# Shaping a minibinder for glutathione-specific gamma-glutamylcyclotransferase

A helical glutamate stands out at this site on glutathione-specific gamma-glutamylcyclotransferase from Roseobacteraceae: both helices of the starting 65-residue binder meet it, through packing, hydrogen bonds and a salt bridge.

Target: MWVFGYGSLIWNPGFNYQERSVATLDDHHRSFCILSTSARGTPQQTGLGLALTKLPGAQCQGVAFHVSPQDQAPTLAYLREREAGVYLETIIDVSLTDGRIVPAVTFVADTGHTDFVGGLSQEEQAARISKASGQLGSNSDYLFSTVESLSAFGIKDVPMSKLAQHVRALVRKQNLP

Starting binder: MRRRKTPLDRFFERIVRFRRRVRRYARKNPGSERAYRLSGEYMRAFSLYLYLKTGNPNALSFFGF

Folding the sequences together gives this model.
Amino acid sequence: MWVFGYGSLIWNPGFNYQERSVATLDDHHRSFCILSTSARGTPQQTGLGLALTKLPGAQCQGVAFHVSPQDQAPTLAYLREREAGVYLETIIDVSLTDGRIVPAVTFVADTGHTDFVGGLSQEEQAARISKASGQLGSNSDYLFSTVESLSAFGIKDVPMSKLAQHVRALVRKQNLP
Amino acid sequence: MRRRKTPLDRFFERIVRFRRRVRRYARKNPGSERAYRLSGEYMRAFSLYLYLKTGNPNALSFFGF
């Protein structure tokens, strides 16, 4: 079984795997489009979480992890518990860097869910991410960790890098007297 | 081959049951301070489980996919 990670799974899979590869998922993109009211925000000052959404013609690079048959059931139980409600467990083909095409389990945003917030501009995302903090830490640290980890795997995401630059500037301004 | 349940597997099962209670309470009491605190207790318990399982100190800081 393969698992496709596009965010924190890349640097913190939390399950046993036999191999991993950078992988490309067609017709999807990664963005901050999920409300965070506990982990990276509060009900009074909501943050944003990362998700995968369908977008015809787009591509999303992430990491695919190969899980042995004996680890398949406990890995699925763990992934379903790691995050729930806003995501749909989906099996989609991904292209590995060695040319293999494999079916992978991934988690796509449920765009019908009330916590889905599509259509935010980078400016709106940056403003929210720069201010929000939740029970797992600041929303900006979550963004910075995501961008740093994508870069460490050689994954380029220009919109995400631009968002991080904007948020860094806002956070520095907020910390000045 | 089925693996024998470890203490860590049992901890995970307790976390799953606790999360169901937290979700039920939050559904009945949306936006309440107690719902927020219970959600935090769940996330800290799951982060501790992930840290014990993987040894990764960043388990407390990273949640999602």

That glutamate is target Glu81. All structures here are computed, and the effect of each change is inferred from those predictions, not measured. Each mutant is built on the current lead, the best design so far, beginning with the starting binder. Changed residues always belong to the binder.

## Valine in place of Ala59, isoleucine in place of Phe63

In the binder's tail loop, Ala59 grazes target Asn12 and Phe63 rests on target Leu136. What do two branched side chains do here?

Prediction: The modelled interaction stays about the same, and the current lead stands. Both new residues keep the old contacts, suggesting that Leu136 does not need an aromatic partner.

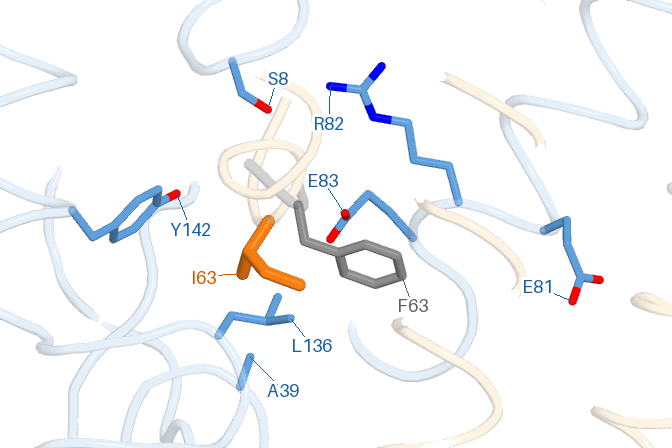
Isoleucine (orange) in place of Phe63 (gray), with target residues including Arg82, Leu136 and Tyr142 in blue. Only one of the repeated predictions is pictured each time, with dashes for its possible hydrogen bonds; the description keeps to bonds found in a majority of the models.

## Methionine in place of Tyr36

Tyr36, on the second helix, lies against target Ser38, Thr42, Pro43 and Gln135, and its backbone hydrogen-bonds to Gln135. How does a flexible chain compare with the ring?

Prediction: The modelled interaction gets weaker. Methionine cannot be placed reliably, but a broad ring may cover these target loops better.

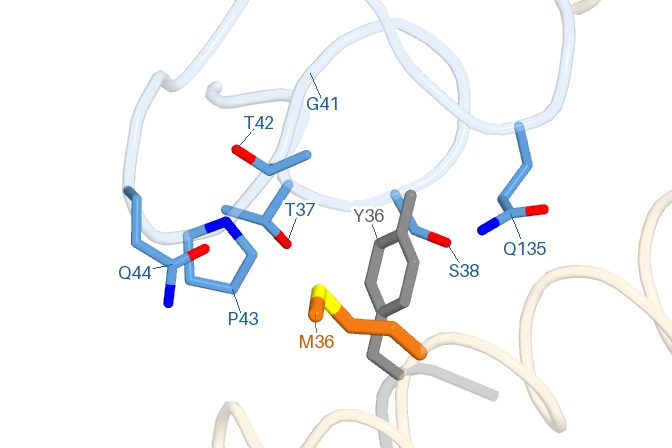
Methionine in place of Tyr36, with target Ser38, Thr42, Pro43 and Gln135.

## Lysine in place of Phe65

The terminal Phe65 nestles among target Tyr6, Leu9, Leu79, Glu83, Tyr87 and Phe107, pairing its backbone with those of Tyr6, Gly7 and Leu9. What follows when it becomes charged?

Prediction: The change is predicted to stabilize the complex, and this mutant becomes the current lead. Lys65 touches target Leu50 and Tyr87 and hydrogen-bonds to Ser8 and Tyr87. Its long chain and polar tip may suit this mixed surface, despite hydrogen bonds lost at binder Tyr42 and Gly64.

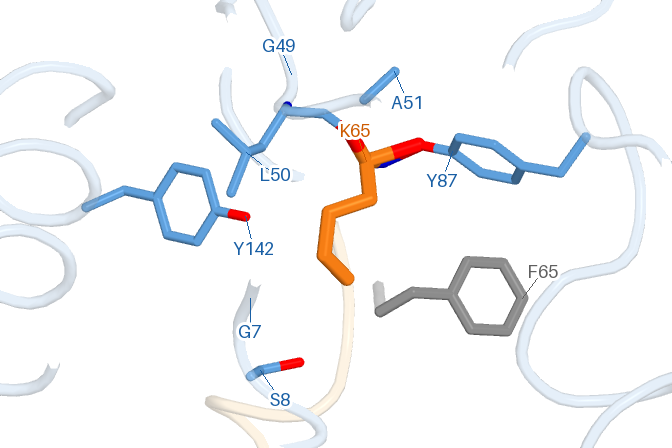
Lysine in place of Phe65, with target Ser8, Leu50 and Tyr87.

## Tyrosine in place of Val16, arginine in place of Met43

Val16, on the first helix, touches target Glu81. Met43, on the second, sits against target Ser38, Ala39, Gln135 and Leu136. How do larger residues fare?

Prediction: The modelled interaction gets much weaker. No dependable arrangement emerges; crowding is plausible, but neither change can be singled out.

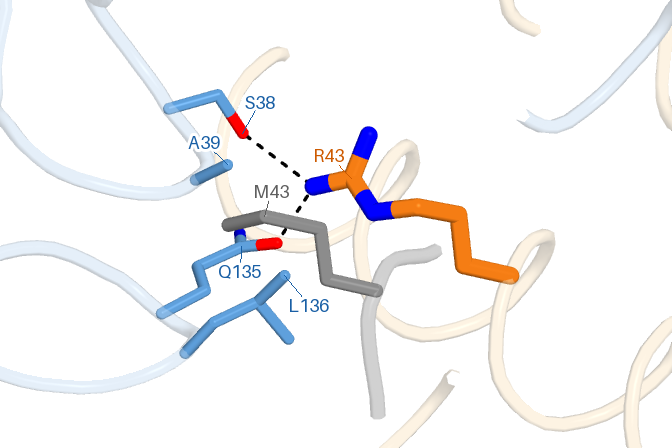
Arginine in place of Met43, with target Ser38, Ala39, Gln135 and Leu136.

## Threonine in place of Val16

Val16 offers target Glu81 only a nonpolar surface. Does a hydroxyl on a similar frame matter?

Prediction: Modelled stability is essentially unchanged, so valine stays. Thr16 hydrogen-bonds to Glu81, a gain perhaps offset by the cost of taking water away from both groups.

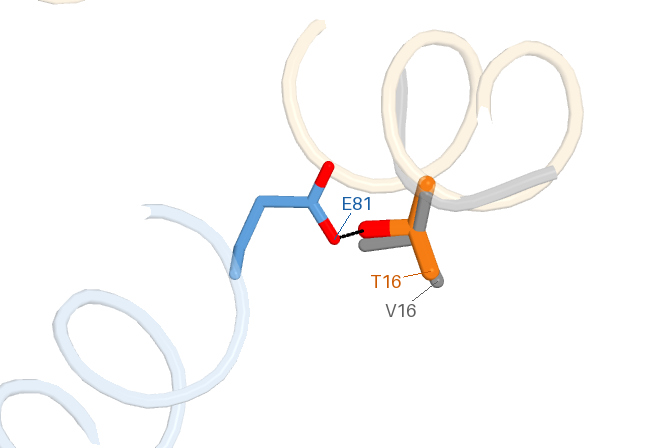
Threonine in place of Val16, with target Glu81.

## Glutamine in place of Thr54

Thr54, near the end of the second helix, rests on target Gly14. What does a longer polar side chain do?

Prediction: It is expected to destabilize the complex. Its placement is uncertain, though compact threonine may simply fit better against the target's backbone.

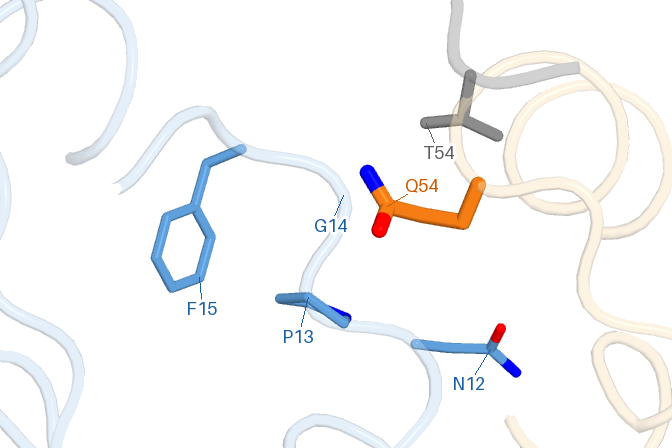
Glutamine in place of Thr54, with target Asn12, Pro13, Gly14 and Phe15.

## Threonine in place of Phe12

Phe12, on the first helix, covers target Ala77, Tyr78 and Glu81. How does this patch respond to a small polar residue?

Prediction: A much weaker modelled interaction results, with no trustworthy geometry. Threonine probably cannot replace the ring's wide nonpolar contact.

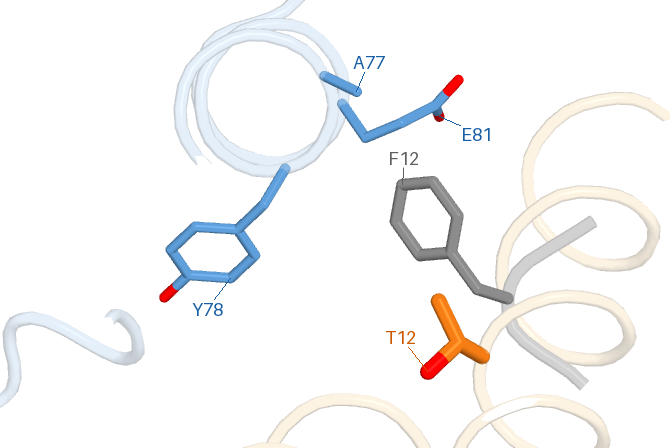
Threonine in place of Phe12, with target Ala77, Tyr78 and Glu81.

## Phenylalanine in place of Tyr36, proline in place of Phe62

Tyr36 spans the target loops bearing Pro43 and Gln135. In the current lead's tail, Phe62 touches target Arg82 and hydrogen-bonds through its backbone to Ser8. What comes of removing a hydroxyl and stiffening the tail?

Prediction: The pair is predicted to destabilize the complex greatly, leaving its arrangement unclear. The missing hydroxyl, the lost ring at position 62 or proline's backbone restrictions could each contribute.

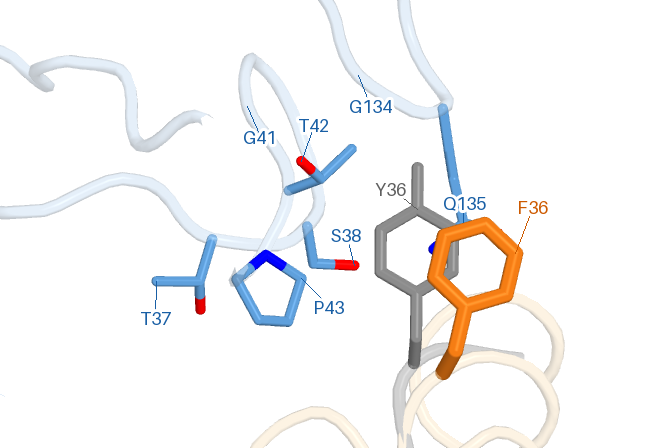
Phenylalanine in place of Tyr36, overlaid on the earlier design's pose, with target Ser38, Pro43 and Gln135.

## Tyrosine in place of Leu50

Binder Leu50, on the second helix, leans on target Tyr78. What happens with an aromatic ring here?

Prediction: The modelled interaction gets stronger, and Tyr50 joins Lys65 in the current lead. It keeps the Tyr78 contact, reaches target Gly14 and hydrogen-bonds to the backbone of Asn12, so it may help by bridging helix and loop. Binder Lys53 also gains contact with target Tyr78, and binder Tyr36 bonds to the backbone of target Gln135.

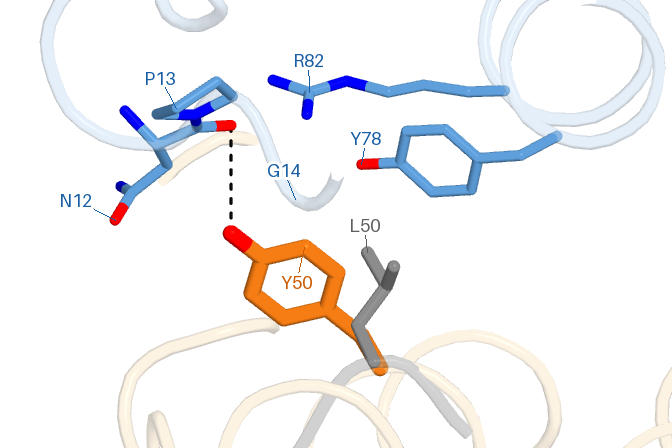
Tyrosine in place of Leu50, with target Asn12, Gly14 and Tyr78.

## Glutamate in place of Ser61, tyrosine in place of Lys65

In the tail, Ser61 skims target Arg40 and Tyr142. Lys65 now touches target Tyr87, forms a salt bridge with Glu83 and bonds through its backbone to Tyr142. How does a more acidic, more aromatic tail behave?

Prediction: The computed interaction becomes far weaker. Glu61 makes only glancing contacts, while Tyr65 fills the pocket Phe65 once held and bonds to the backbones of target Leu79 and Glu83. Losing the salt bridge may outweigh these gains, but either change could be responsible.

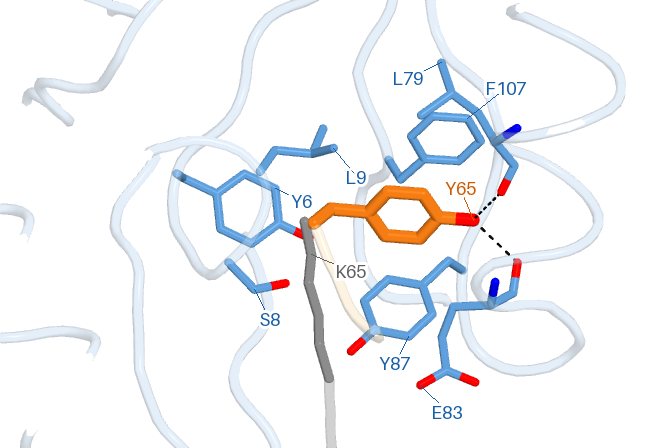
Tyrosine in place of Lys65, with the old binder overlaid on the new pose, among target Tyr6, Leu79, Glu83 and Tyr87.

## Histidine in place of Ile15

Ile15, on the first helix, presses against target Glu81. What does a polar ring bring?

Prediction: Histidine is predicted to destabilize the complex severely. It keeps the contact and adds a hydrogen bond to Glu81, so the contacts do not explain the result.

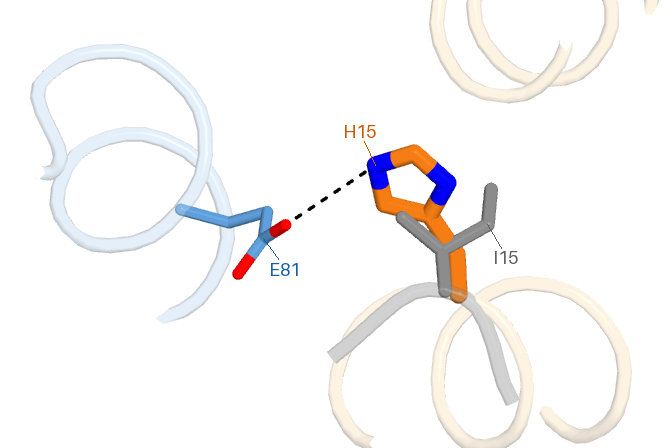
Histidine in place of Ile15, with target Glu81.

## Glutamate in place of Met43

Met43 lies between two target loops, touching Ser38 and Ala39 on one and Gln135 and Leu136 on the other. What if it carries a negative charge?

Prediction: The modelled interaction weakens. Glu43 hydrogen-bonds to target Ser38 and the backbone of Ala39 but lets go of Gln135, and binder Ser39 loses its bond to Ser38. Holding a charge beside Leu136 may cost more than the new bonds repay.

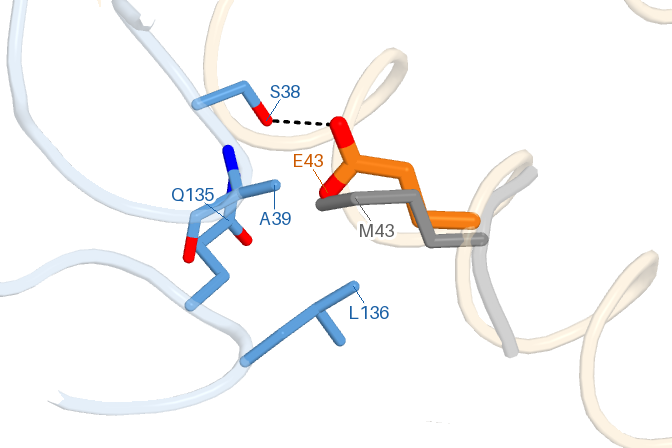
Glutamate in place of Met43, with target Ser38, Ala39, Gln135 and Leu136.

## Lysine in place of Tyr42

Tyr42, on the second helix, hydrogen-bonds to target Glu81. How does a positive partner for that glutamate compare?

Prediction: A large destabilization is predicted, and the binder has no reliable placement. The rigid ring may position its hydrogen bond in a way flexible lysine cannot.

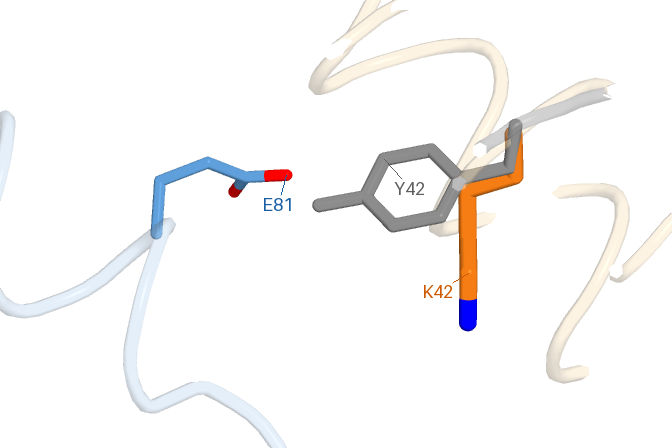
Lysine in place of Tyr42, overlaid on the earlier design's pose, with target Glu81.

## Valine in place of Tyr36

Tyr36 still covers target Ser38, Thr42 and Pro43, and now bonds to Gln135 through both backbone and side chain. What does a short branched residue do?

Prediction: The modelled interaction gets much weaker. The geometry is uncertain, but valine is probably too short to span both loops.

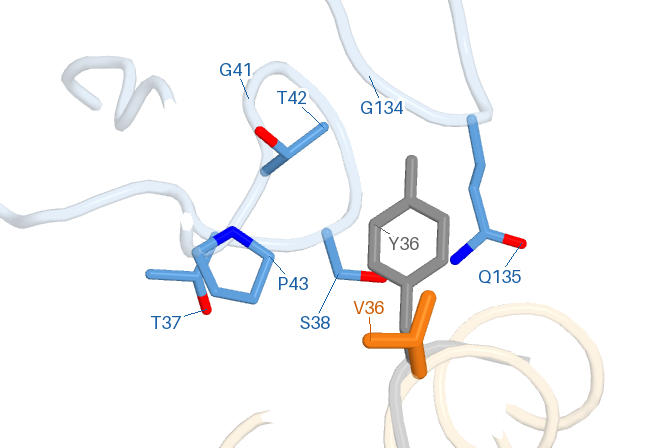
Valine in place of Tyr36, overlaid on the earlier design's pose, with target Ser38, Pro43 and Gln135.

## Histidine in place of Lys53, alanine in place of Gly64

Lys53, on the second helix, touches target Tyr78 and bonds to the backbone of Gly14. In the tail, Gly64 brushes several target residues, including Arg40 and Tyr142. What is the effect of changing both?

Prediction: Together they are expected to destabilize the complex. His53 keeps the Gly14 bond but loses Tyr78, while Ala64 meets Tyr142 and bonds through its backbone to target Ser36. Binder Lys65 trades its salt bridge and Tyr142 bond for other hydrogen bonds. These mixed shifts point to no single cause.

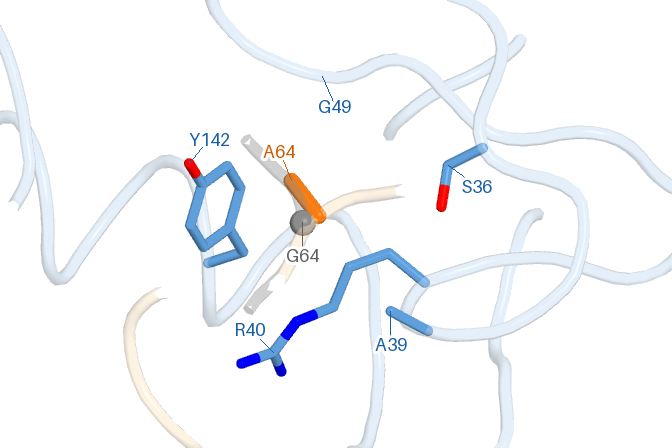
Alanine in place of Gly64, with target Ser36, Arg40 and Tyr142.

## Alanine in place of Ser47, isoleucine in place of Phe63

Ser47, on the second helix, has no lasting target contact, and Phe63 rests on target Leu136. How does this pairing fare?

Prediction: The modelled interaction gets stronger, and both changes enter the current lead. Ile63 keeps the Leu136 contact, and its backbone and that of binder Leu60 bond to target Arg40. Binder Gly64 bonds to target Ser36, while Lys65 loses its salt bridge and meets target Ile34. Ala47 makes no lasting contact but may steady the helix. The tail may also sit better, yet Ile63 made little difference alongside Val59, so neither change earns the credit alone.

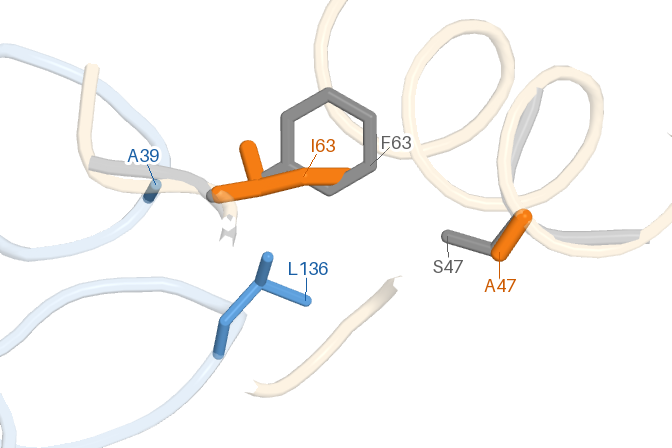
Isoleucine in place of Phe63 and alanine in place of Ser47, with target Ala39 and Leu136.

## What this target wants from a binder

The best design overall carries Ala47, Tyr50, Ile63 and Lys65. Its interface is confidently predicted, and its modelled interaction is far stronger than the starting binder's.

Final binder: MRRRKTPLDRFFERIVRFRRRVRRYARKNPGSERAYRLSGEYMRAFALYYYLKTGNPNALSFIGK

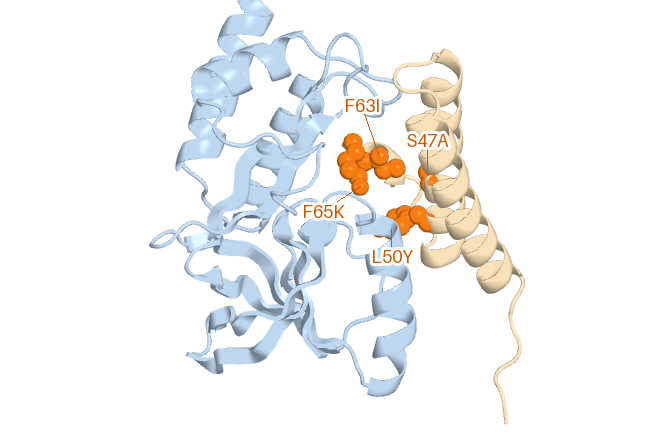
The final complex, with the target pale blue, the binder pale orange and side chains that differ from the start as orange spheres.

Around target Tyr78 and Glu81, the predictions favor nonpolar packing from binder Phe12 and Ile15, a hydrogen bond from Tyr42 and the reach of Tyr50. Binder Arg19 and Phe46 also meet Glu81 but are untested, and position 16 accepts valine or threonine. Between target Ser38 and Gln135, the predictions favor the binder's broad Tyr36 and uncharged Met43; against target Gly14, they favor compact Thr54. The preferred tail makes backbone hydrogen bonds along target residues 36 to 40, keeps a nonpolar residue on Leu136 and ends in lysine.

The predictions argue against replacing the rings at binder positions 12, 36 and 42, and against histidine at 15, glutamate at 43 or glutamine at 54. An added hydrogen bond is no guarantee of a stronger modelled interaction where a nonpolar side chain already fits.